Target, a bacterial DUF1844 domain-containing protein: MPEQTMFTEFLMGIASSAFIYLGLVEHPATGKRQVDLMAAKESIDMLSMLRDKTRGNLTSGEERFFEEILSDLRMQFVSMRKQ

Starting nanobody binder, numbered sequentially along its chain: EVQLVESGGGLVQPGGSLRLSCAASGFPLRYFRMSWVRQAPGKGLEWIGEIGLEGNINYNPSLKSLVTISRDNSKNTLYLQMNSLRAEDTATYYCTALIGVHLGGNTYLEYWGQGTTVTVSS

Modelled complex:
């Protein structure tokens, strides 16, 4: 069975910063939700850059995870901007 | 306000089966490393198994033949199917969720449900 890779855990670490600054998860240092759309966008852009640089070099599980999380983050970002 | 709520516990006879649910709200559970843990009366915590970020499942070897973990991302719900229940399976069952955060050092956010009680008795 495929095992969860260190790379997907690394990607989730970056994505969690976006979730925090979209206000979907509390900030671990303060325990409070906060919204900072500029910081969220920076994390999403970093993930986008990493997908481009890793194209053709991912396992199928990594690729599926990457596509899912980027799609969700972009959707949440657009939703927050329309508020 | 990430919240986890277990349900489906109750009284069941030996040899019976039970499916526990853990409904997550406030965040998509597919992005958590999710686990089931139980605590029998007067005992310590016993890890049952986990489902990782890529959907891979690992079980406590001593329980592997008795339990099945699954999730339904569309319902944001984690499940624990238990079969051939015995008196020693009497416990409070908790779901837990872990998400790694890269904000200076190794930081994690960890969430626990309140638990659901399973009693296996004649």
């Amino acid at each position: 069975m495929p095992e969860q890779t260190m790379f997907t855990e690394f990607l989730m670490g970056i994505a969690s910063s976006a979730f925090i600054y979209l206000g979907l998860v509390e900030h671990p240092a303060t325990g409070k939700r906060q919204v900072d759309l500029m910081a969220a966008k920076e994390s999403i852009d970093m993930l986008s850059m990493l997908r481009d640089k890793t194209r053709g070099n991912l396992t199928s599980g990594e690729e599926r995870f990457f596509e899912e999380i980027l799609s969700d983050l972009r959707m949440q970002f657009v939703s927050m901007r329309k508020q | 306000e990430v919240q986890l709520v277990e349900s489906g516990g109750g009284l069941v006879q030996p040899g019976g089966s039970l499916r526990l649910s853990c409904a997550a709200s406030g965040f998509p559970l597919r992005y958590f490393r999710m686990s089931w843990v139980r605590q029998a009366p007067g005992k310590g915590l016993e890890w049952i198994g986990e489902i990782g970020l890529e959907g891979n499942i690992n079980y406590n070897p001593s329980l592997k033949s008795l339990v099945t973990i699954s999730r339904d991302n569309s319902k944001n719900t984690l499940y624990l199917q238990m079969n051939s229940l015995r008196a020693e399976d009497t416990a409070t069952y908790y779901c837990t969720a872990l998400i790694g955060v890269h904000l200076g050092g190794n930081t994690y956010l960890e969430y626990w449900g309140q638990g659901t009680t399973v009693t296996v008795s004649s």

Binding has not been measured; every structure and outcome here comes from computational prediction.

## Variant 1: Gly100 to Pro

Q: The starting binder has no reliably modelled position on the target, so Gly100 in its CDR3 has no assignable contacts. What does proline do here?

A: The modelled interface improves, and this variant becomes the parent sequence. Pro100 rests against target Glu9 and Met12, and its backbone hydrogen-bonds to target Ser16. Replacing flexible glycine with a ring probably steadies the loop against this helix.

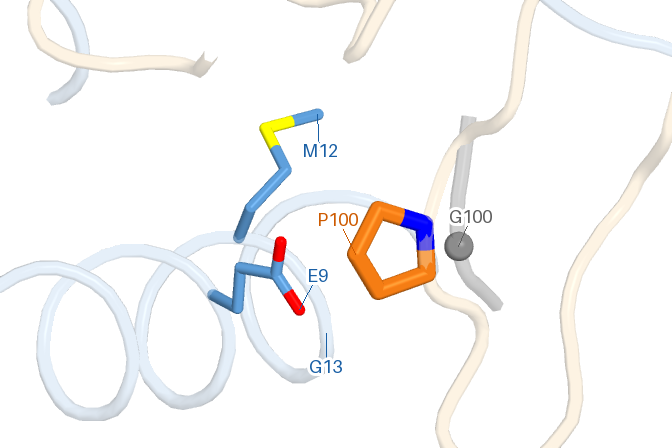
Gly100 to Pro, with the old residue gray, the new one orange, and target Glu9, Met12 and Gly13 blue. The close-ups each come from a single predicted structure, whose polar contacts are dashed; the discussion ignores those that don't recur across predictions.

## Variant 2: Leu53 to Pro

Q: Binder Leu53, in CDR2, lies against target Thr8, Glu9, Met12 and Phe65. What follows its mutation to proline?

A: The modelled interface deteriorates sharply, and Leu53 stays. The binder can no longer be placed with confidence. Proline's shorter reach and constrained backbone may both contribute.

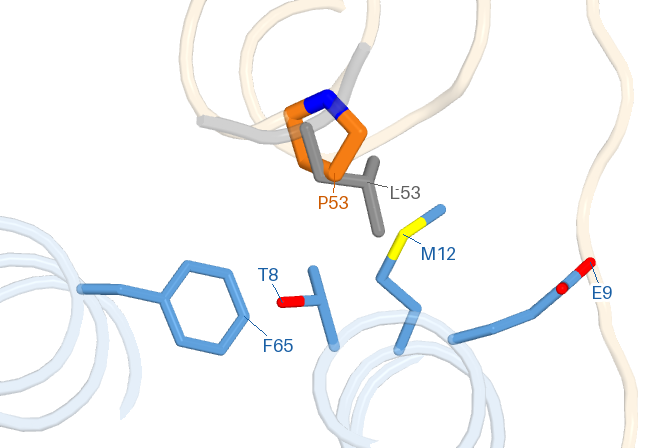
Leu53 to Pro, beside target Thr8, Glu9, Met12 and Phe65.

## Variant 3: Arg33 to Pro

Q: Binder Arg33, in CDR1, forms a salt bridge with target Glu9. How does proline compare?

A: The mutation is dropped, as the modelled interface deteriorates greatly. No dependable arrangement emerges, so the lost salt bridge cannot be singled out. Proline may instead distort the local backbone.

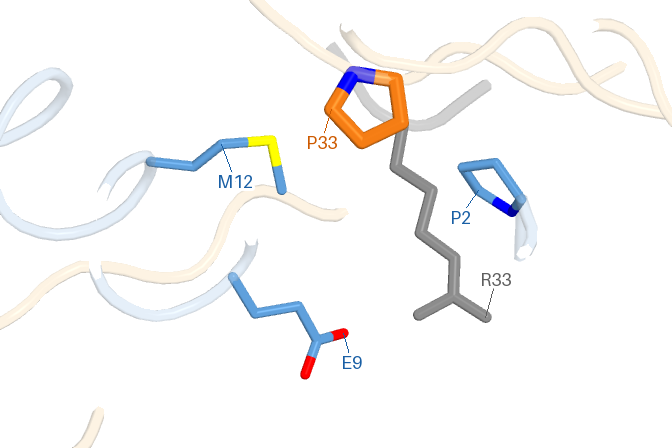
Arg33 to Pro, near target Pro2, Glu9 and Met12.

## Variant 4: Leu53 to Ile

Q: What if binder Leu53, touching target Thr8, Glu9, Met12 and Phe65, becomes its isomer isoleucine?

A: The modelled interface deteriorates, so the parent sequence stands. Ile53 exchanges target Glu9 for Gln4. Binder Arg30 gains a salt bridge to target Asp72, but binder Glu54 loses target Gly61. Branching nearer the backbone may fit this patch less well.

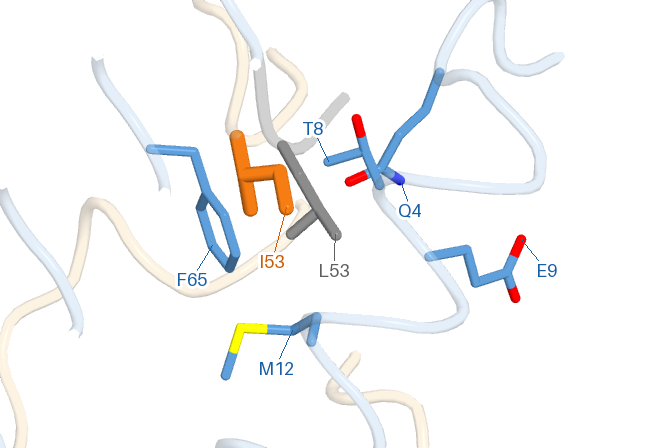
Leu53 to Ile, with target Gln4, Thr8, Glu9, Met12 and Phe65.

## Variant 5: Leu53 to Val

Q: How does the smaller valine fare where binder Leu53 meets target Thr8, Glu9, Met12 and Phe65?

A: With valine the modelled interface deteriorates, and leucine is retained. Val53 holds on to target Met12 and Phe65 but not Thr8 or Glu9, suggesting it is too short to span the patch.

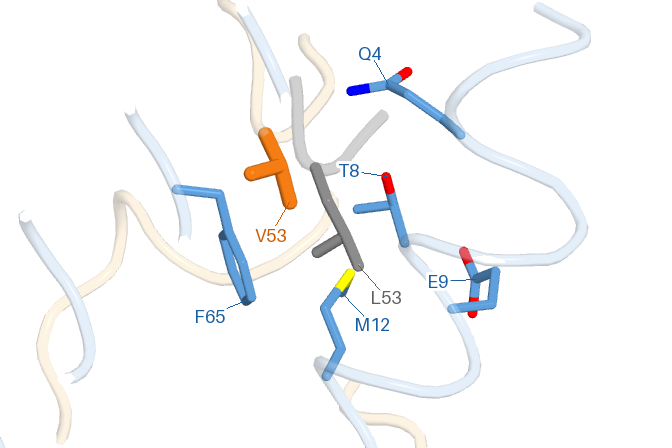
Leu53 to Val, among target Gln4, Thr8, Glu9, Met12 and Phe65.

## Variant 6: Arg33 to Ile

Q: Binder Arg33 pairs its charge with target Glu9. What happens with uncharged isoleucine?

A: The modelled interface improves, and Ile33 joins the parent sequence. It touches target Pro2, while in CDR3 binder Val101, His102 and Thr107 gain contacts with target Ser16, Ser17 and Pro28, respectively. A compact hydrophobic residue may let the loops settle in a way that outweighs the salt bridge and some lost packing by binder Leu53 and Ile99.

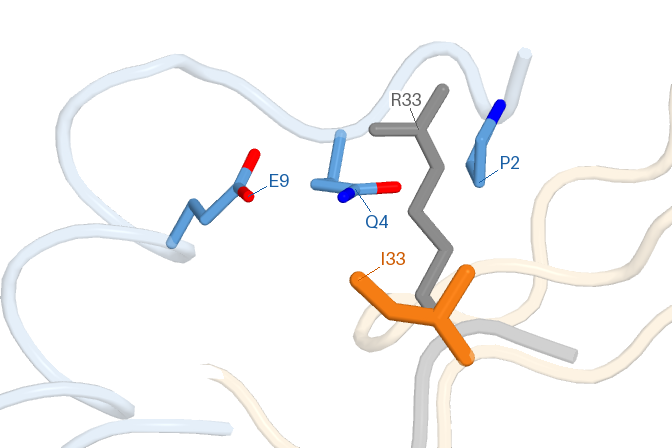
Arg33 to Ile, beside target Pro2, Gln4 and Glu9.

## Variant 7: Leu53 to Ser

Q: Binder Leu53 now sits against target Thr8, Met12 and Phe65. What is the effect of a small, polar serine?

A: The modelled interface deteriorates severely, and serine is set aside. Ser53 only grazes target Thr8 and Met12 and misses Phe65. It probably leaves bare the hydrophobic surface that leucine covers.

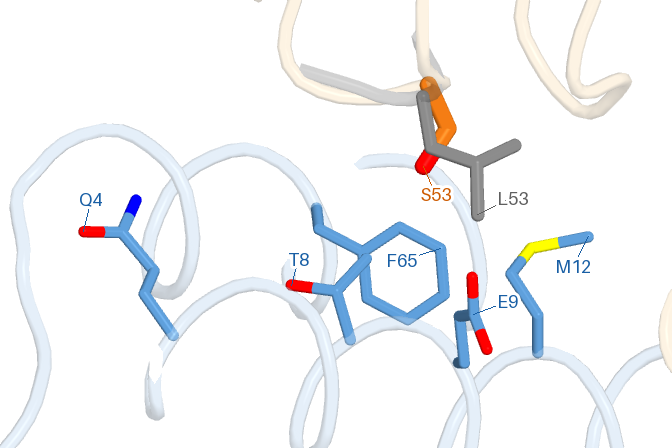
Leu53 to Ser, near target Gln4, Thr8, Glu9, Met12 and Phe65.

## Variant 8: Pro100 to His

Q: Binder Pro100 contacts target Glu9 and Met12, with a backbone hydrogen bond to Ser16. What does histidine change?

A: Proline is kept, because the modelled interface deteriorates. His100 preserves the bond to target Ser16, adds one to the Glu9 backbone and touches Gly13, but leaves Met12. Binder His102, Leu103 and Thr107 each lose contacts, consistent with proline helping to organize CDR3.

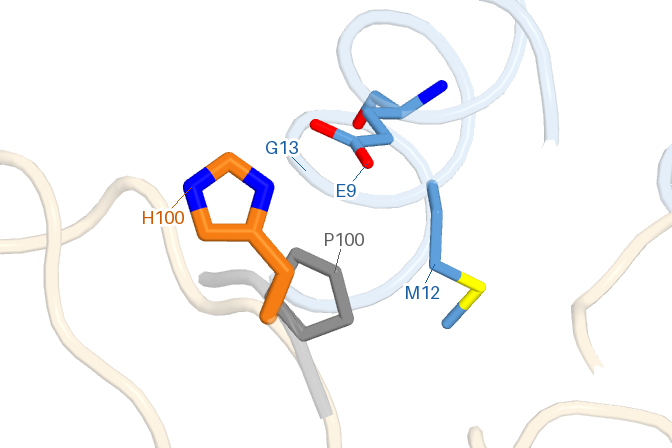
Pro100 to His, with target Glu9, Met12 and Gly13.

## Variant 9: Leu53 to Pro

Q: With Ile33 now in the binder, what does proline do in place of Leu53, which touches target Thr8, Met12 and Phe65?

A: The modelled interface deteriorates, though less drastically than in variant 2, and Leu53 remains. Pro53 reaches the same target residues, but binder Tyr31 loses target Met12 and binder Pro100 loses target Glu9, amid other shifts. The rigid ring may alter how neighboring loops sit.

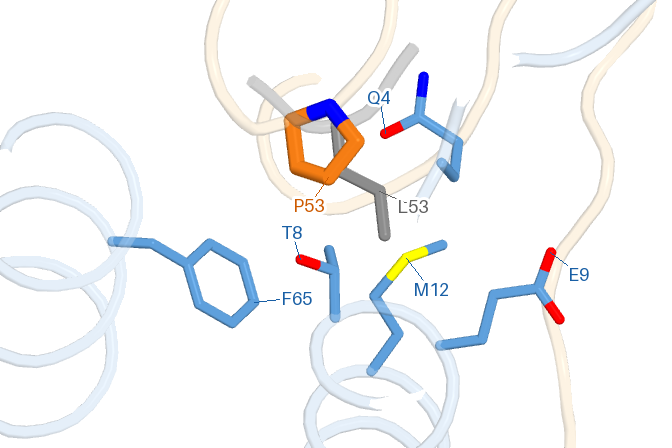
Leu53 to Pro, among target Gln4, Thr8, Glu9, Met12 and Phe65.

## Variant 10: Phe27 to Asn

Q: Binder Phe27, in CDR1, leans on target Phe19 and Val25. How does asparagine fare there?

A: The modelled interface deteriorates markedly, leaving the parent sequence as it is. Asn27 merely brushes target Leu24 and Val25, and binder Val101 loses target Ile20 and Pro28. A small polar amide is probably a poor substitute for a ring on this nonpolar surface.

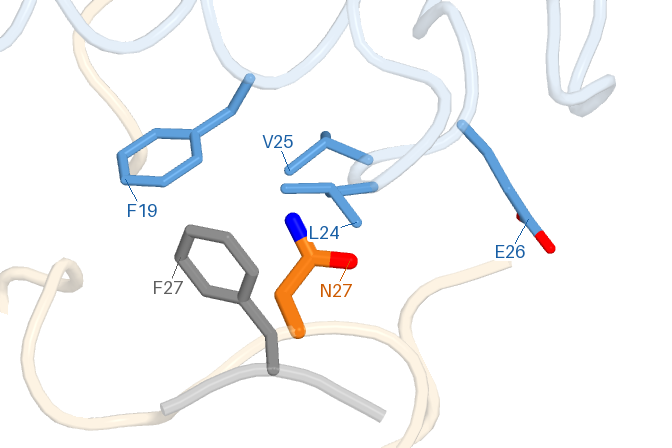
Phe27 to Asn, beside target Phe19, Leu24, Val25 and Glu26.

## Variant 11: Ile99 to Leu

Q: Binder Ile99, in CDR3, makes only glancing contact with target Met12, Ser16 and Val25. What comes of switching to leucine?

A: Here the modelled interface improves, and Leu99 is carried forward. It settles against target Val25, a contact that binder Leu109 gives up. Moving the branch outward may let the side chain fit the surface more closely.

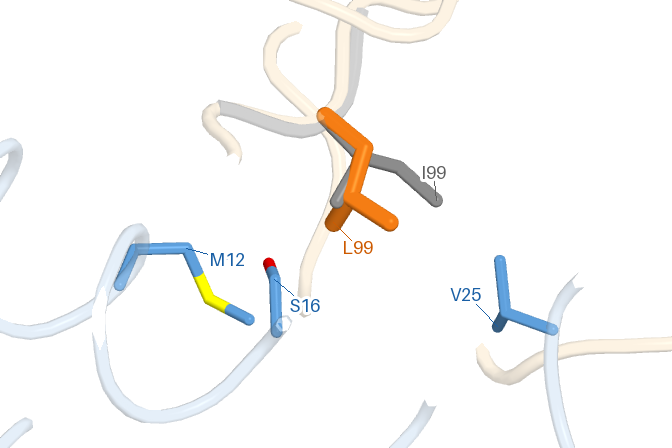
Ile99 to Leu, near target Met12, Ser16 and Val25.

## Variant 12: Tyr108 to Phe

Q: Binder Tyr108, in CDR3, hydrogen-bonds to target Glu9. What happens when phenylalanine removes its hydroxyl?

A: The modelled interface is essentially unchanged, and Tyr108 stays. Phe108 hardly reaches target Glu9, while binder Arg30 picks up target Phe65. Either the hydrogen bond contributes little or the new contact may offset it.

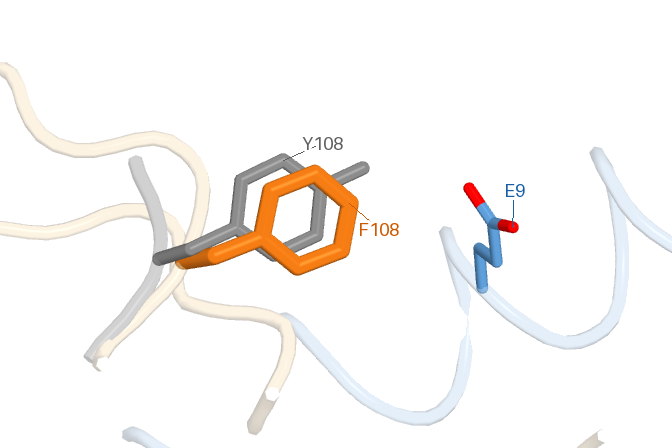
Tyr108 to Phe, next to target Glu9.

## Variant 13: His102 to Phe

Q: Binder His102, in CDR3, lies over target Phe10 and Gly13. How does phenylalanine compare?

A: The modelled interface holds roughly steady, so histidine is retained. Phe102 covers the same residues, and its backbone hydrogen-bonds to target Gly13 and Ser17. Either flat ring seems to suit the space that glycine leaves on the helix.

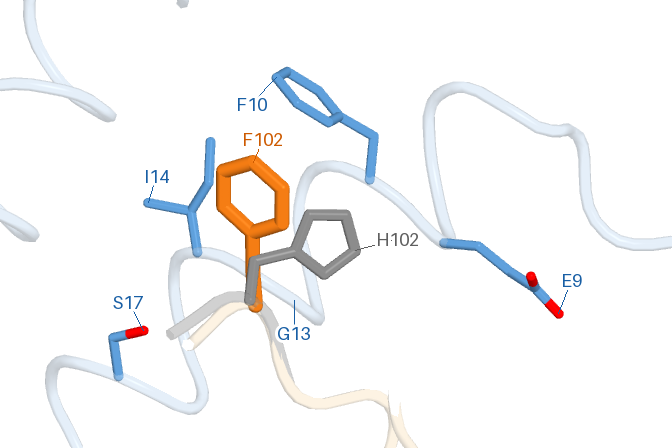
His102 to Phe, with target Glu9, Phe10, Gly13, Ile14 and Ser17.

## Variant 14: Leu53 to Lys

Q: Binder Leu53 currently contacts target Gln4, Thr8, Glu9, Met12 and Phe65. What does a positively charged lysine do?

A: The modelled interface deteriorates steeply, and the mutation is discarded. The prediction gives no trustworthy placement for the binder. Despite nearby target Glu9, burying a charge against Met12 and Phe65 is probably too costly.

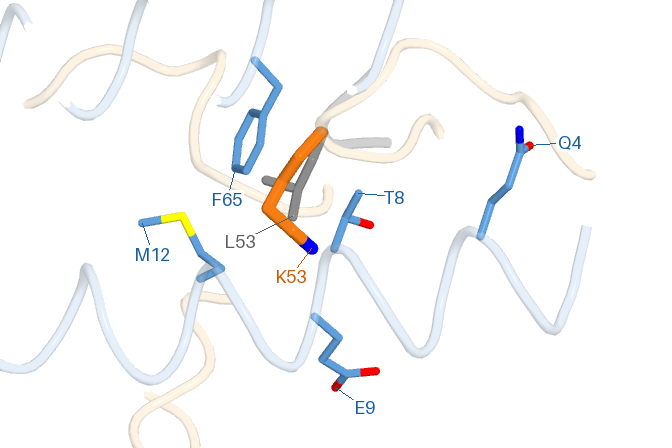
Leu53 to Lys, beside target Gln4, Thr8, Glu9, Met12 and Phe65.

## Variant 15: Leu109 to Met

Q: Binder Leu109, in CDR3, rests on target Pro28. What is the effect of unbranched methionine?

A: Met109 enters the parent sequence, as the modelled interface improves. It still touches target Pro28; elsewhere, binder Arg30 gains target Phe65 and binder Tyr111 loses target Glu26. These contacts do not clearly explain the gain, though methionine's flexibility may ease the fit.

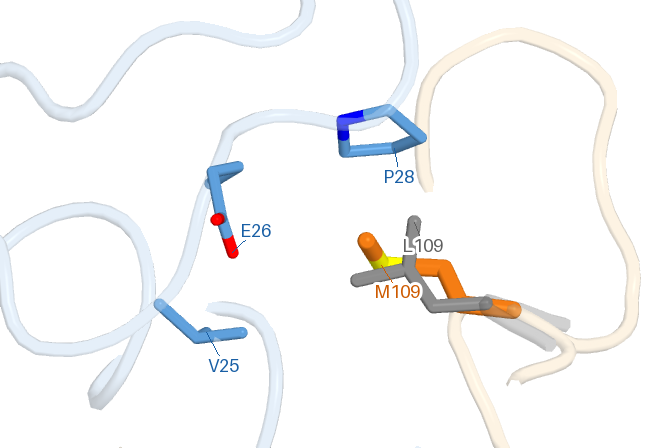
Leu109 to Met, near target Val25, Glu26 and Pro28.

## Variant 16: Ile33 to Asn

Q: Binder Ile33 now lies against target Gln4 and Glu9. How does the similarly sized but polar asparagine fare?

A: The modelled interface deteriorates, and isoleucine stays. Asn33 hydrogen-bonds to target Gln4 but gives up the packing. Nonpolar contact appears more useful here than a polar link, as the comparison with arginine also suggests.

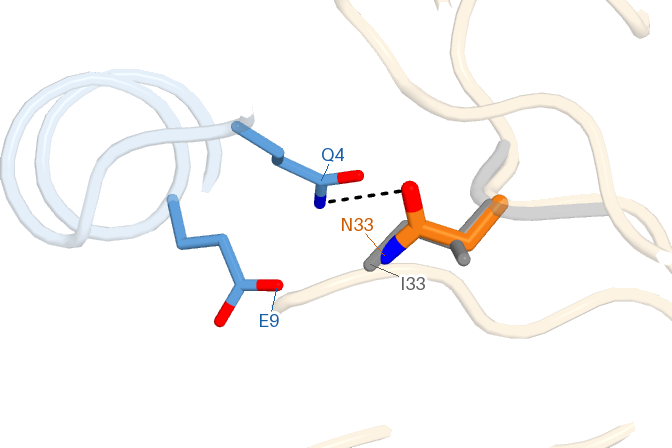
Ile33 to Asn, with target Gln4 and Glu9.

## Variant 17: Glu54 to Leu

Q: Binder Glu54, in CDR2, hydrogen-bonds to target Thr8 and the Thr5 backbone, and touches Thr8 and Gly61. What follows its mutation to leucine?

A: Little changes in the quality of the modelled interface, and Glu54 remains. Leu54 meets target Thr8, Glu62 and Phe65, while binder Arg30 loses that phenylalanine. New packing may roughly balance the lost hydrogen bonds.

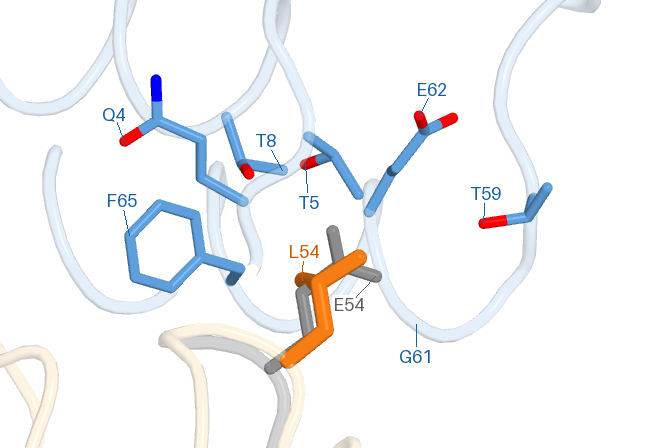
Glu54 to Leu, among target residues including Thr5, Thr8, Gly61, Glu62 and Phe65.

## Variant 18: Leu103 to Tyr

Q: Binder Leu103, in CDR3, nestles among target Ser17, Ile20, Tyr21, His27 and Pro28. What does the larger tyrosine do?

A: The modelled interface comes out about even, so leucine is kept. Tyr103 leaves the helix residues and lies along target His27, Pro28 and Ala29. Contact with this loop may compensate for what is lost.

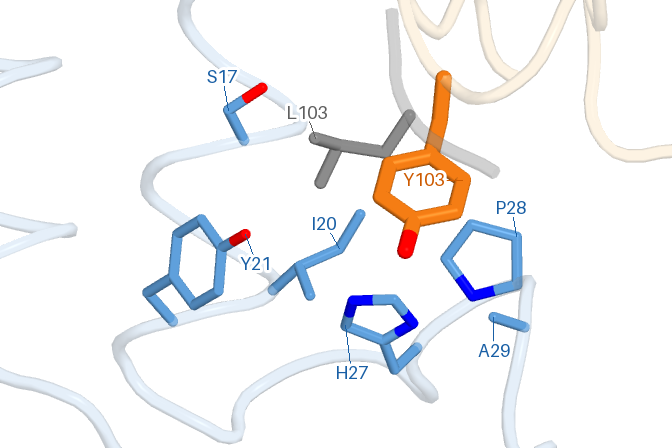
Leu103 to Tyr, beside target Ser17, Ile20, Tyr21, His27, Pro28 and Ala29.

## Variant 19: Phe27 to Tyr

Q: Binder Phe27 sits against target Phe19 and Val25. What happens when tyrosine adds a hydroxyl?

A: The modelled interface deteriorates, and Phe27 is retained. Tyr27 keeps the same partners, while binder Tyr108 loses its packing against target Glu9. The local contacts do not explain the decline, although a polar group may be unwelcome on this nonpolar patch.

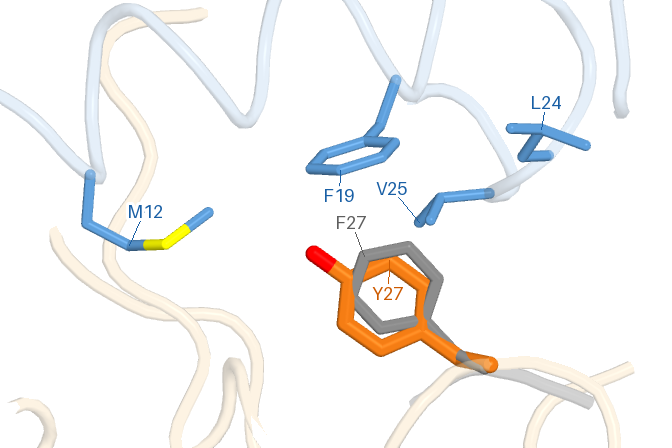
Phe27 to Tyr, near target Met12, Phe19, Leu24 and Val25.

## What the predictions favor

The best design is variant 15, which combines Arg33 to Ile, Ile99 to Leu, Gly100 to Pro and Leu109 to Met. Its modelled interface improves greatly over the start and is predicted with confidence.

Final sequence: EVQLVESGGGLVQPGGSLRLSCAASGFPLRYFIMSWVRQAPGKGLEWIGEIGLEGNINYNPSLKSLVTISRDNSKNTLYLQMNSLRAEDTATYYCTALLPVHLGGNTYMEYWGQGTTVTVSS

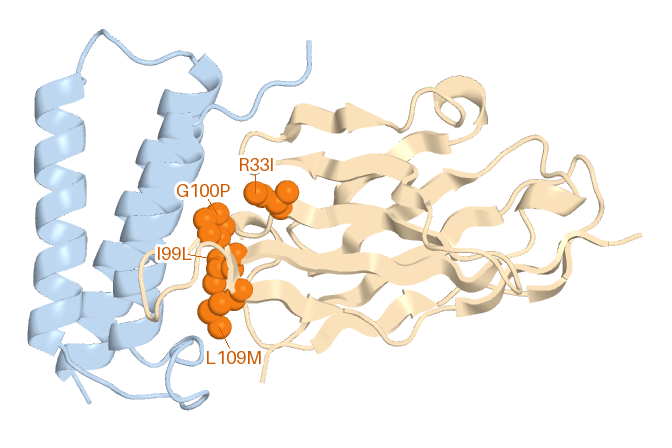
The whole final complex, with the target pale blue, the binder pale orange and side chains that differ from the start as orange spheres.

The predictions favor well-fitted hydrophobic side chains on the target's nonpolar patches. Binder Leu53 covers target Met12 and Phe65 and outranks every replacement tried, while binder Phe27 supplies a plain aromatic ring for target Phe19 and Val25. Binder position 33 does best with nonpolar isoleucine, even beside target Gln4 and Glu9.

In CDR3, they favor rigid Pro100 against target Met12, leucine at binder position 99, which ends up against target Ser16, and methionine at 109 against target Pro28. Binder positions 54, 102, 103 and 108 each tolerate the alternative tried. Binder Arg30 forms a salt bridge with target Glu68, and binder Tyr31 touches target Met12, Phe19 and Ile69 while hydrogen-bonding to Asp72, but no variant tests their importance.

The binder changes that the predictions disfavor are shorter, beta-branched or charged residues at 53, polar groups at 27, asparagine at 33, histidine at 100, and proline at 33 or 53. On this target, a new hydrogen bond is not expected to make up reliably for lost hydrophobic packing.